# Mutational analysis of a nanobody designed against a bacterial glyoxalase-family enzyme

The target was a bacterial enzyme of the catechol 2,3-dioxygenase-like lactoylglutathione lyase family, or possibly one domain of it.

Target sequence: MAAIRYIVNDVGEAVSFYTTHLGFALEQQFGPAMAILTREDLTLWVAGPLASAYRAMPDGRQPAPGGWNRIVLEVRSDLAALVSALREKEVRFRNDIVEGPGGRQILCEDPSGNAIELFEAKQA

Starting nanobody: QVQLQESGGGLVQPGGSLRLSCAASGFKSPYTSESWVRQAPGEGREWVSAIAEDKNKTYYADSVKGRFTIARDNVKNTLYLLMDSLKSDDTAVYYCAREEDTDDDFHFSFIWGQGTQVTVSS

Computed backbone of the complex, before any changes:
Amino acid sequence: MAAIRYIVNDVGEAVSFYTTHLGFALEQQFGPAMAILTREDLTLWVAGPLASAYRAMPDGRQPAPGGWNRIVLEVRSDLAALVSALREKEVRFRNDIVEGPGGRQILCEDPSGNAIELFEAKQA
Amino acid sequence: QVQLQESGGGLVQPGGSLRLSCAASGFKSPYTSESWVRQAPGEGREWVSAIAEDKNKTYYADSVKGRFTIARDNVKNTLYLLMDSLKSDDTAVYYCAREEDTDDDFHFSFIWGQGTQVTVSS
Repeated sequence: MAAIRYIVNDVGEAVSFYTTHLGFALEQQFGPAMAILTREDLTLWVAGPLASAYRAMPDGRQPAPGGWNRIVLEVRSDLAALVSALREKEVRFRNDIVEGPGGRQILCEDPSGNAIELFEAKQA
Repeated sequence: QVQLQESGGGLVQPGGSLRLSCAASGFKSPYTSESWVRQAPGEGREWVSAIAEDKNKTYYADSVKGRFTIARDNVKNTLYLLMDSLKSDDTAVYYCAREEDTDDDFHFSFIWGQGTQVTVSS
């Protein structure tokens, strides 16, 4: 089995965000250190400052949230409506909806600044 | 063989103090967090406090901030919880927990101690 690991600033805050806004289920939580979240076939590990995964690299580099690599969540209904609802809940977005050959997409952020792509595929 | 053993619990009056200890042995990981977790009768587990291996990061639940202090003695390999200004709501079994060092890439777990009872009675 494979999982995606996100570094987060606060595990409880992340769990609340993913379960409240993005349809994740909490499978297991290890206090403030980490949690395991699932949505369909996706397993997401969120790791906070107290987790071993947050440990600085031997060369001193510190793992941190953010960046451009992201989980992609397929939206099977109206993407624009979902985006409007999330904006009303003050979810941060990096851009506006972008049209591409495969469909429409937009980037939102979790509370730590990790990227999440909401993707609506074309029905072809 | 990894083991955690708590001690220092007991009966205390409200406003009193206790120091809990957790002796650890058999751990191979150079970096883990260590935690105190409590469970009151009929309740789920509550993460009370935690400390990172390098001691630069700590966590306290809002219910205990300003009253409890987590500390670690690396020479004795012992984790402490200093509890001041105890209230009846602090009555629980207190466990220490530490991230397990495992070779299994598909699992993540904590090792738990046996627990020590803290009873705060008015």

The target site combined nonpolar strand residues (Phe30, Ala33, Met34, Trp45), loop residues (Gly31, Pro32, Pro49, Leu50, Ala51, Arg55) and the helical Ser52. All structures and binding effects were model predictions, and experiments might show otherwise. Numbering is sequential along each chain and follows no antibody scheme. Each variant was built on the best design so far, termed the template.

## 1. Y59F, D105F and F108L

Binder Tyr59 lay against target Pro32 and binder Phe108 against target Phe30 and Met34, while Asp105 had no stable partner. The binder bearing Y59F, D105F and F108L was predicted to engage the target far less tightly than the template. No reliable pose emerged to distinguish the mutations' effects.

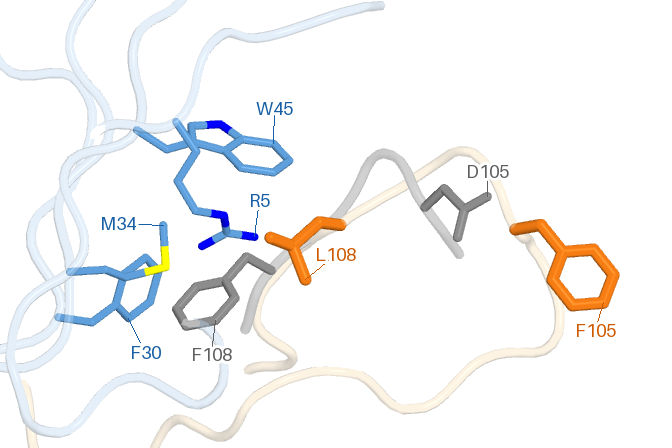
F108L and D105F are shown with old side chains in gray, new ones in orange, and target Arg5, Phe30, Met34 and Trp45 in blue. Dashes in these pictures mark polar contacts in a single prediction; the text goes by what most predictions agree on, which may be fewer bonds.

## 2. A50N, A52F, K57V and F110M

Binder Ala50 grazed target Pro32 and Leu50, and Ala52 grazed the latter; Lys57 and Phe110 rested on target Pro49 and Phe30, respectively. The mutant was expected to bind far less avidly than the template. It could not be placed reliably, but enlarging both alanines may have crowded target Leu50.

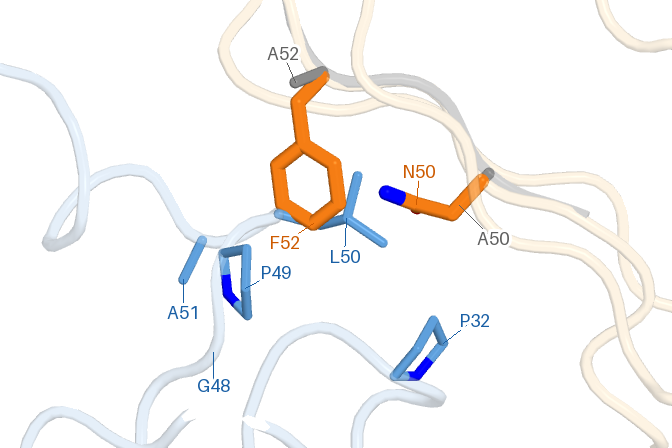
A50N and A52F are overlaid on the template's pose near target Pro32, Pro49 and Leu50.

## 3. S33G and F108H

Binder Ser33 touched target Leu50 and hydrogen-bonded to its backbone, while Phe108 covered target Phe30 and Met34. The variant's predicted grip loosened. Its pose was uncertain, although removing a hydroxyl and bringing a polar ring to a nonpolar patch were both plausible costs.

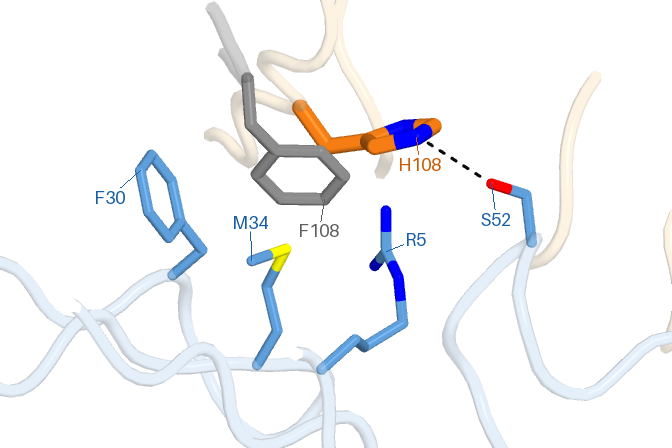
F108H is shown with target Arg5, Phe30, Met34 and Ser52.

## 4. K28T and A52N

Binder Lys28 made no persistent contact, and Ala52 only brushed target Leu50. The binder bearing K28T and A52N was predicted to engage less tightly than the template. It gave no dependable pose, and the sparse original contacts did not explain the loss.

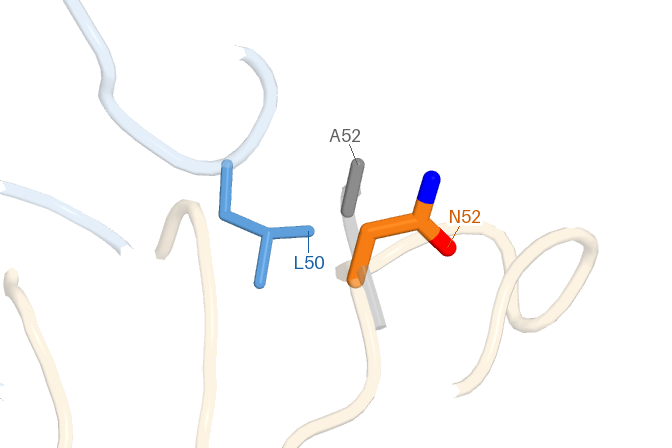
A52N is shown beside target Leu50.

## 5. Y31H, S33G, Y59F and F110Y

Binder Tyr31, Ser33, Tyr59 and Phe110 met target Arg55, Leu50, Pro32 and Phe30, respectively. The mutant was expected to bind far less avidly than the template, which remained the starting design. Its placement was unresolved, perhaps because so much of the interface changed at once.

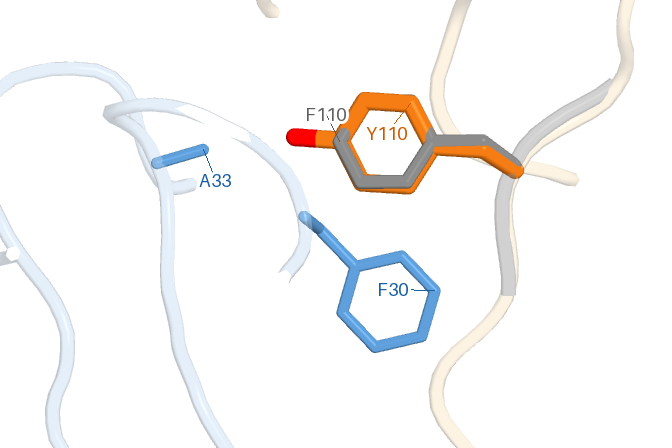
F110Y is overlaid on the template's pose beside target Phe30 and Ala33.

## 6. Y31D, A52N, E53H and E99F

Binder Tyr31 leaned on target Arg55, Ala52 and Glu53 skimmed target Leu50 and Arg55, respectively, and Glu99 hydrogen-bonded to target Ser52. The variant's modelled grip tightened, and it became the template.

Phe99 now lay against target Phe30, Ala33 and Met34, while binder Asp101 took over hydrogen bonding to Ser52. Asn52 settled onto target Leu50, Asp31 scarcely reached Arg55, and His53 had no stable partner. Binder Ser33 lost its hydrogen bond, and framework Trp47 lost contact with target Phe30. Covering the nonpolar strands with an aromatic ring while keeping Ser52 paired probably outweighed these losses, although no mutation was tested alone.

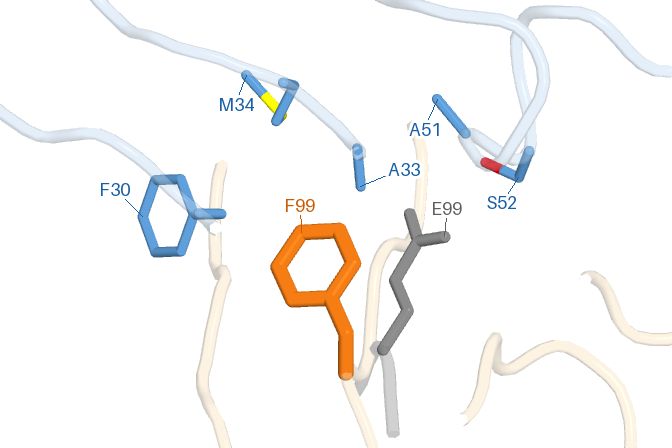
E99F is shown with target Phe30, Ala33, Met34 and Ser52.

## 7. D54Y and F106S

Binder Asp54 lightly touched target Arg55, and Phe106 contacted target Met1 and Trp45. The binder bearing D54Y and F106S was predicted to engage far less tightly than the new template. No credible pose resulted; losing a negative charge near Arg55 was one possible cause.

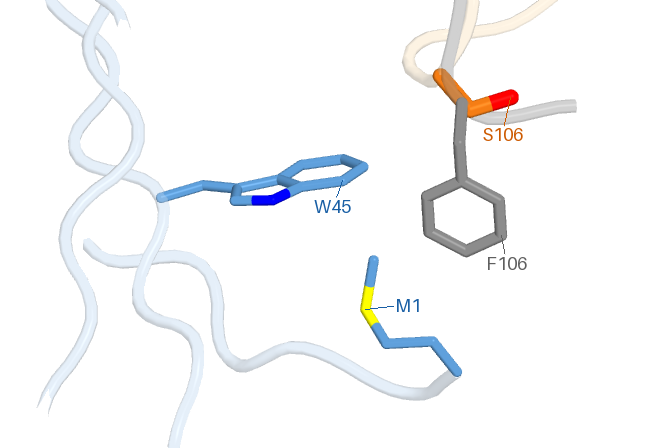
F106S is shown with target Met1 and Trp45.

## 8. Y59F and D101M

Binder Tyr59 rested on target Pro32, and Asp101 hydrogen-bonded to the backbone and side chain of target Ser52. The mutant was expected to bind far less avidly than the template. Its contacts could not be assigned, but methionine cannot reproduce a carboxylate's hydrogen bonds, which probably contributed.

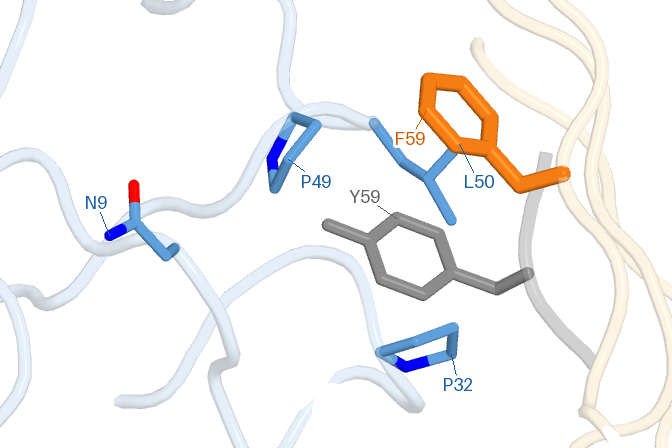
Y59F is shown with target Asn9, Pro32, Pro49 and Leu50.

## 9. K57I, F99I, F106L and F110K

Binder Lys57 met target Pro49, while Phe99, Phe106 and Phe110 together covered target Met1, Phe30, Ala33, Met34 and Trp45. The variant's computed grip loosened greatly, leaving no trustworthy pose. Removing these rings while placing a charge beside target Phe30 may have disrupted the hydrophobic cluster.

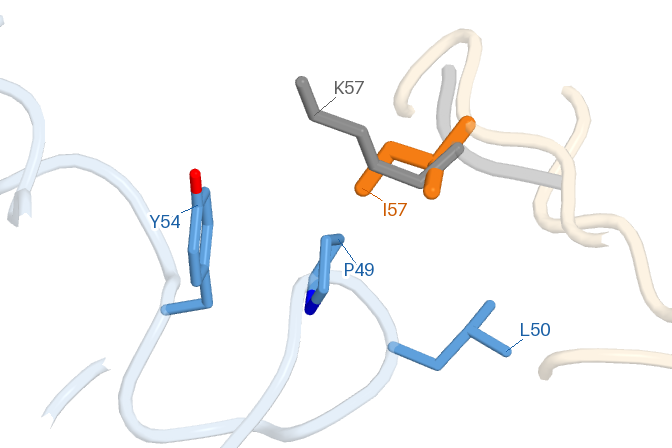
K57I is shown with target Pro49, Leu50 and Tyr54.

## 10. D54F and D101S

Binder Asp54 grazed target Arg55, and Asp101 was paired with target Ser52. The binder bearing D54F and D101S was predicted to engage far less tightly than the template. With the pose undetermined, either serine's shorter reach or the charge lost near Arg55 could have been responsible.

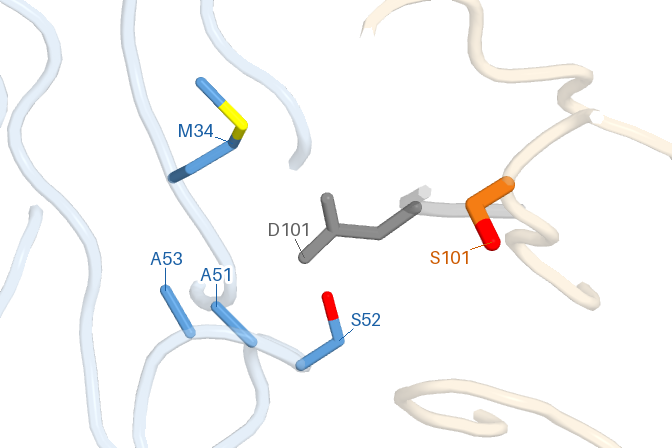
D101S is overlaid on the template's pose near target Met34, Ala51, Ser52 and Ala53.

## 11. D101N and F110T

Binder Asp101 hydrogen-bonded to target Ser52, and Phe110 abutted target Phe30. The mutant was expected to bind far less avidly than the template. It lacked a reliable pose; asparagine's weaker acceptance of hydrogen bonds and threonine's smaller nonpolar surface may each have mattered.

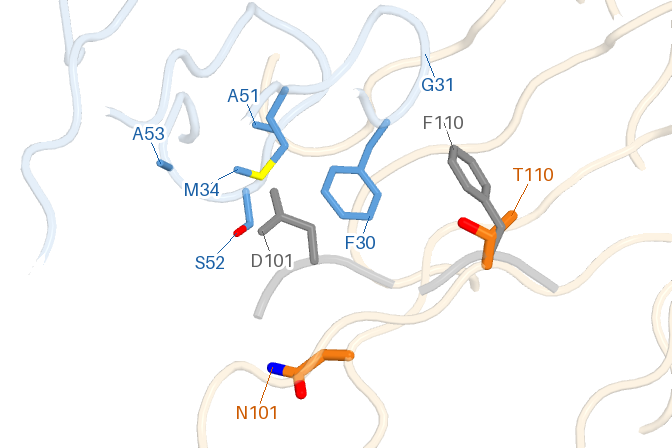
F110T and D101N are overlaid on the template's pose near target Phe30, Met34 and Ser52.

## 12. F106S and F110L

Binder Phe106 lay against target Met1 and Trp45, and Phe110 against target Phe30. The variant's predicted grip neither tightened nor loosened appreciably, so the template was retained.

Leu110 preserved the Phe30 contact, whereas Ser106 had no lasting partner and binder Ala50 lost its packing against target Leu50. Neither ring therefore seemed essential, which pointed to D54Y as the likelier liability in variant 7.

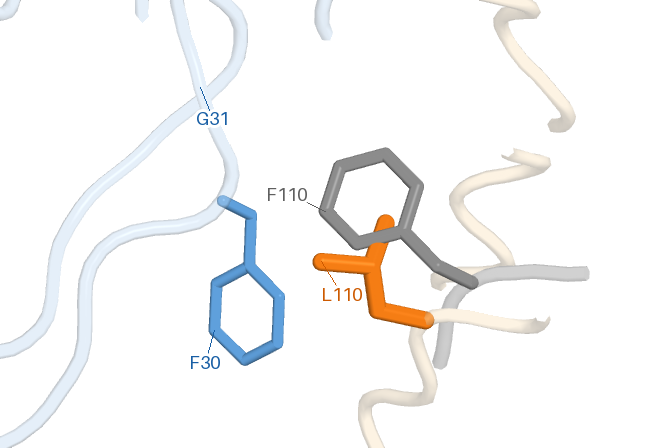
F110L is shown with target Phe30 and Gly31.

## 13. S33F, Y59M and F108W

Binder Ser33 contacted target Leu50, Tyr59 met target Pro32, and Phe108 spanned target Phe30, Met34 and Trp45. The binder bearing these mutations was predicted to engage far less tightly than the template. No convincing pose was found, possibly because the larger side chains at positions 33 and 108 overfilled the interface.

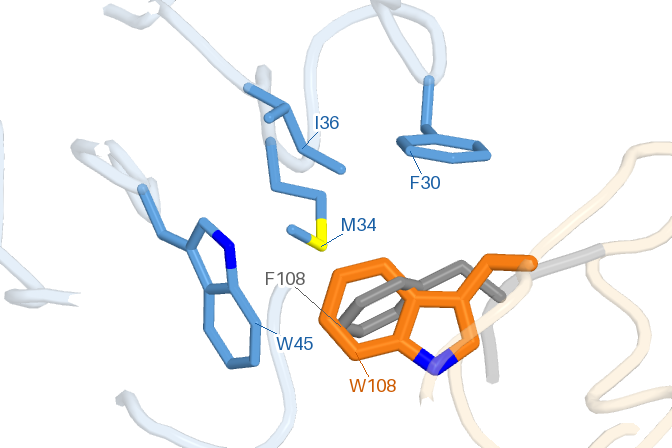
F108W is shown with target Phe30, Met34, Ile36 and Trp45.

## 14. K57V and F110I

Binder Lys57 rested on target Pro49, and Phe110 on target Phe30. The mutant was expected to bind more avidly than the template and replaced it.

Val57 reached target Leu50 as well as Pro49, and Ile110 kept the Phe30 contact. Compact, branched side chains probably suited these nonpolar surfaces. K57V had also appeared in variant 2, suggesting that its companions or background caused that loss.

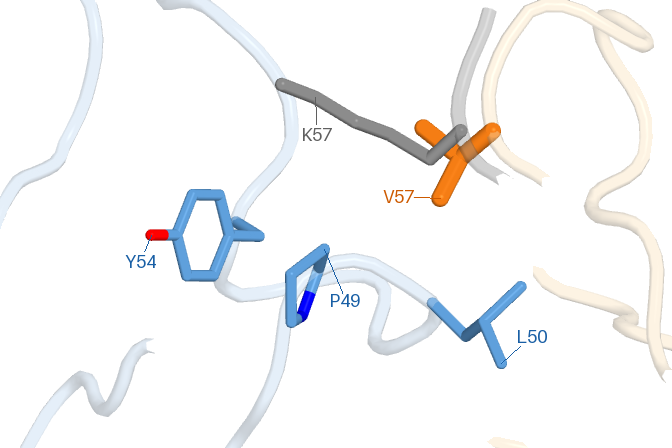
K57V is shown with target Pro49, Leu50 and Tyr54.

## 15. E34M, H107R and F108P

Binder Glu34 and His107 had no consistent partners, while Phe108 covered target Phe30, Met34 and Trp45. The variant's predicted grip tightened, and all three mutations were kept.

Pro108 retained the same partners, and binder Met34 and Arg107 made no stable contact. In CDR1, Thr32 gained contact with target Ala51 and Ser52, and Ser33 recovered its hydrogen bond to the Leu50 backbone. Conversely, binder Pro30 lost a backbone hydrogen bond to target Arg55, and Asp31 lost the Arg55 salt bridge and Ser52 contact it had by then acquired. Proline may have stiffened CDR3 while E34M repositioned CDR1, but these effects were not separated.

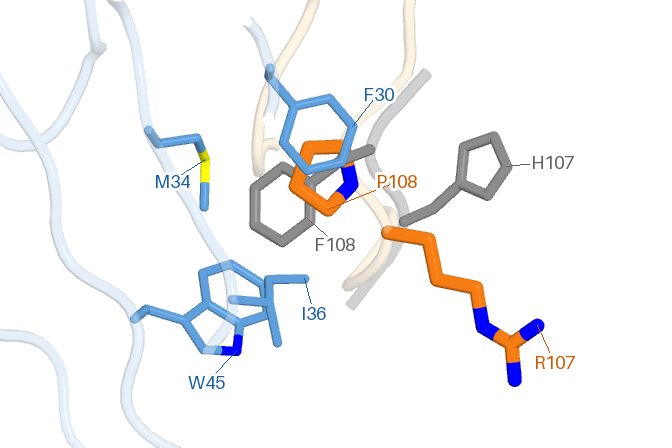
F108P and H107R are shown with target Phe30, Met34, Ile36 and Trp45.

## Requirements of the target site

Variant 15 was the best design, with far stronger predicted binding than the start and a confidently modelled interface. It carried Y31D, E34M, A52N, E53H, K57V, E99F, H107R, F108P and F110I.

Final sequence: QVQLQESGGGLVQPGGSLRLSCAASGFKSPDTSMSWVRQAPGEGREWVSAINHDKNVTYYADSVKGRFTIARDNVKNTLYLLMDSLKSDDTAVYYCARFEDTDDDFRPSIIWGQGTQVTVSS

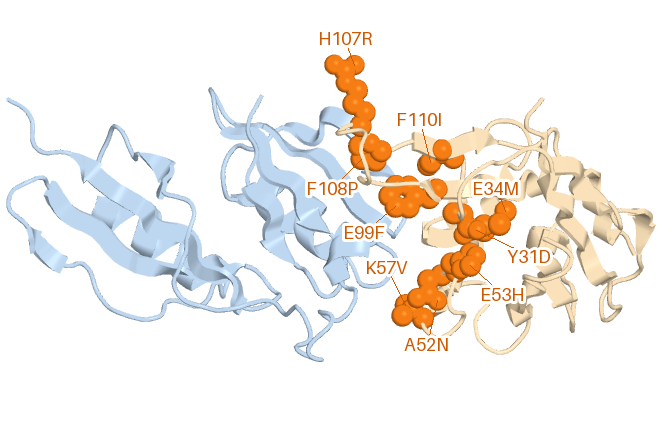
The final complex is shown with the target in pale blue, the binder in pale orange, and side chains that differ from the start as orange spheres.

The predictions favored nonpolar CDR3 side chains over target Phe30, Ala33, Met34 and Trp45: aromatic Phe99, compact Pro108 and aliphatic Ile110, with Phe106 apparently dispensable. They also favored Asp101 as a hydrogen-bond acceptor for target Ser52. Along the target loops, they preferred small binder residues (Thr32, Ser33, Ala50, Val57) against Pro49 to Ala51, and aromatic Trp47 and Tyr59 against Pro32.

Changes to avoid included replacing binder Ser33, Tyr59 or Asp101, placing aromatics at 52 or 54, and introducing polar side chains at 110. Each consistently accompanied weaker predicted binding, although always alongside other mutations.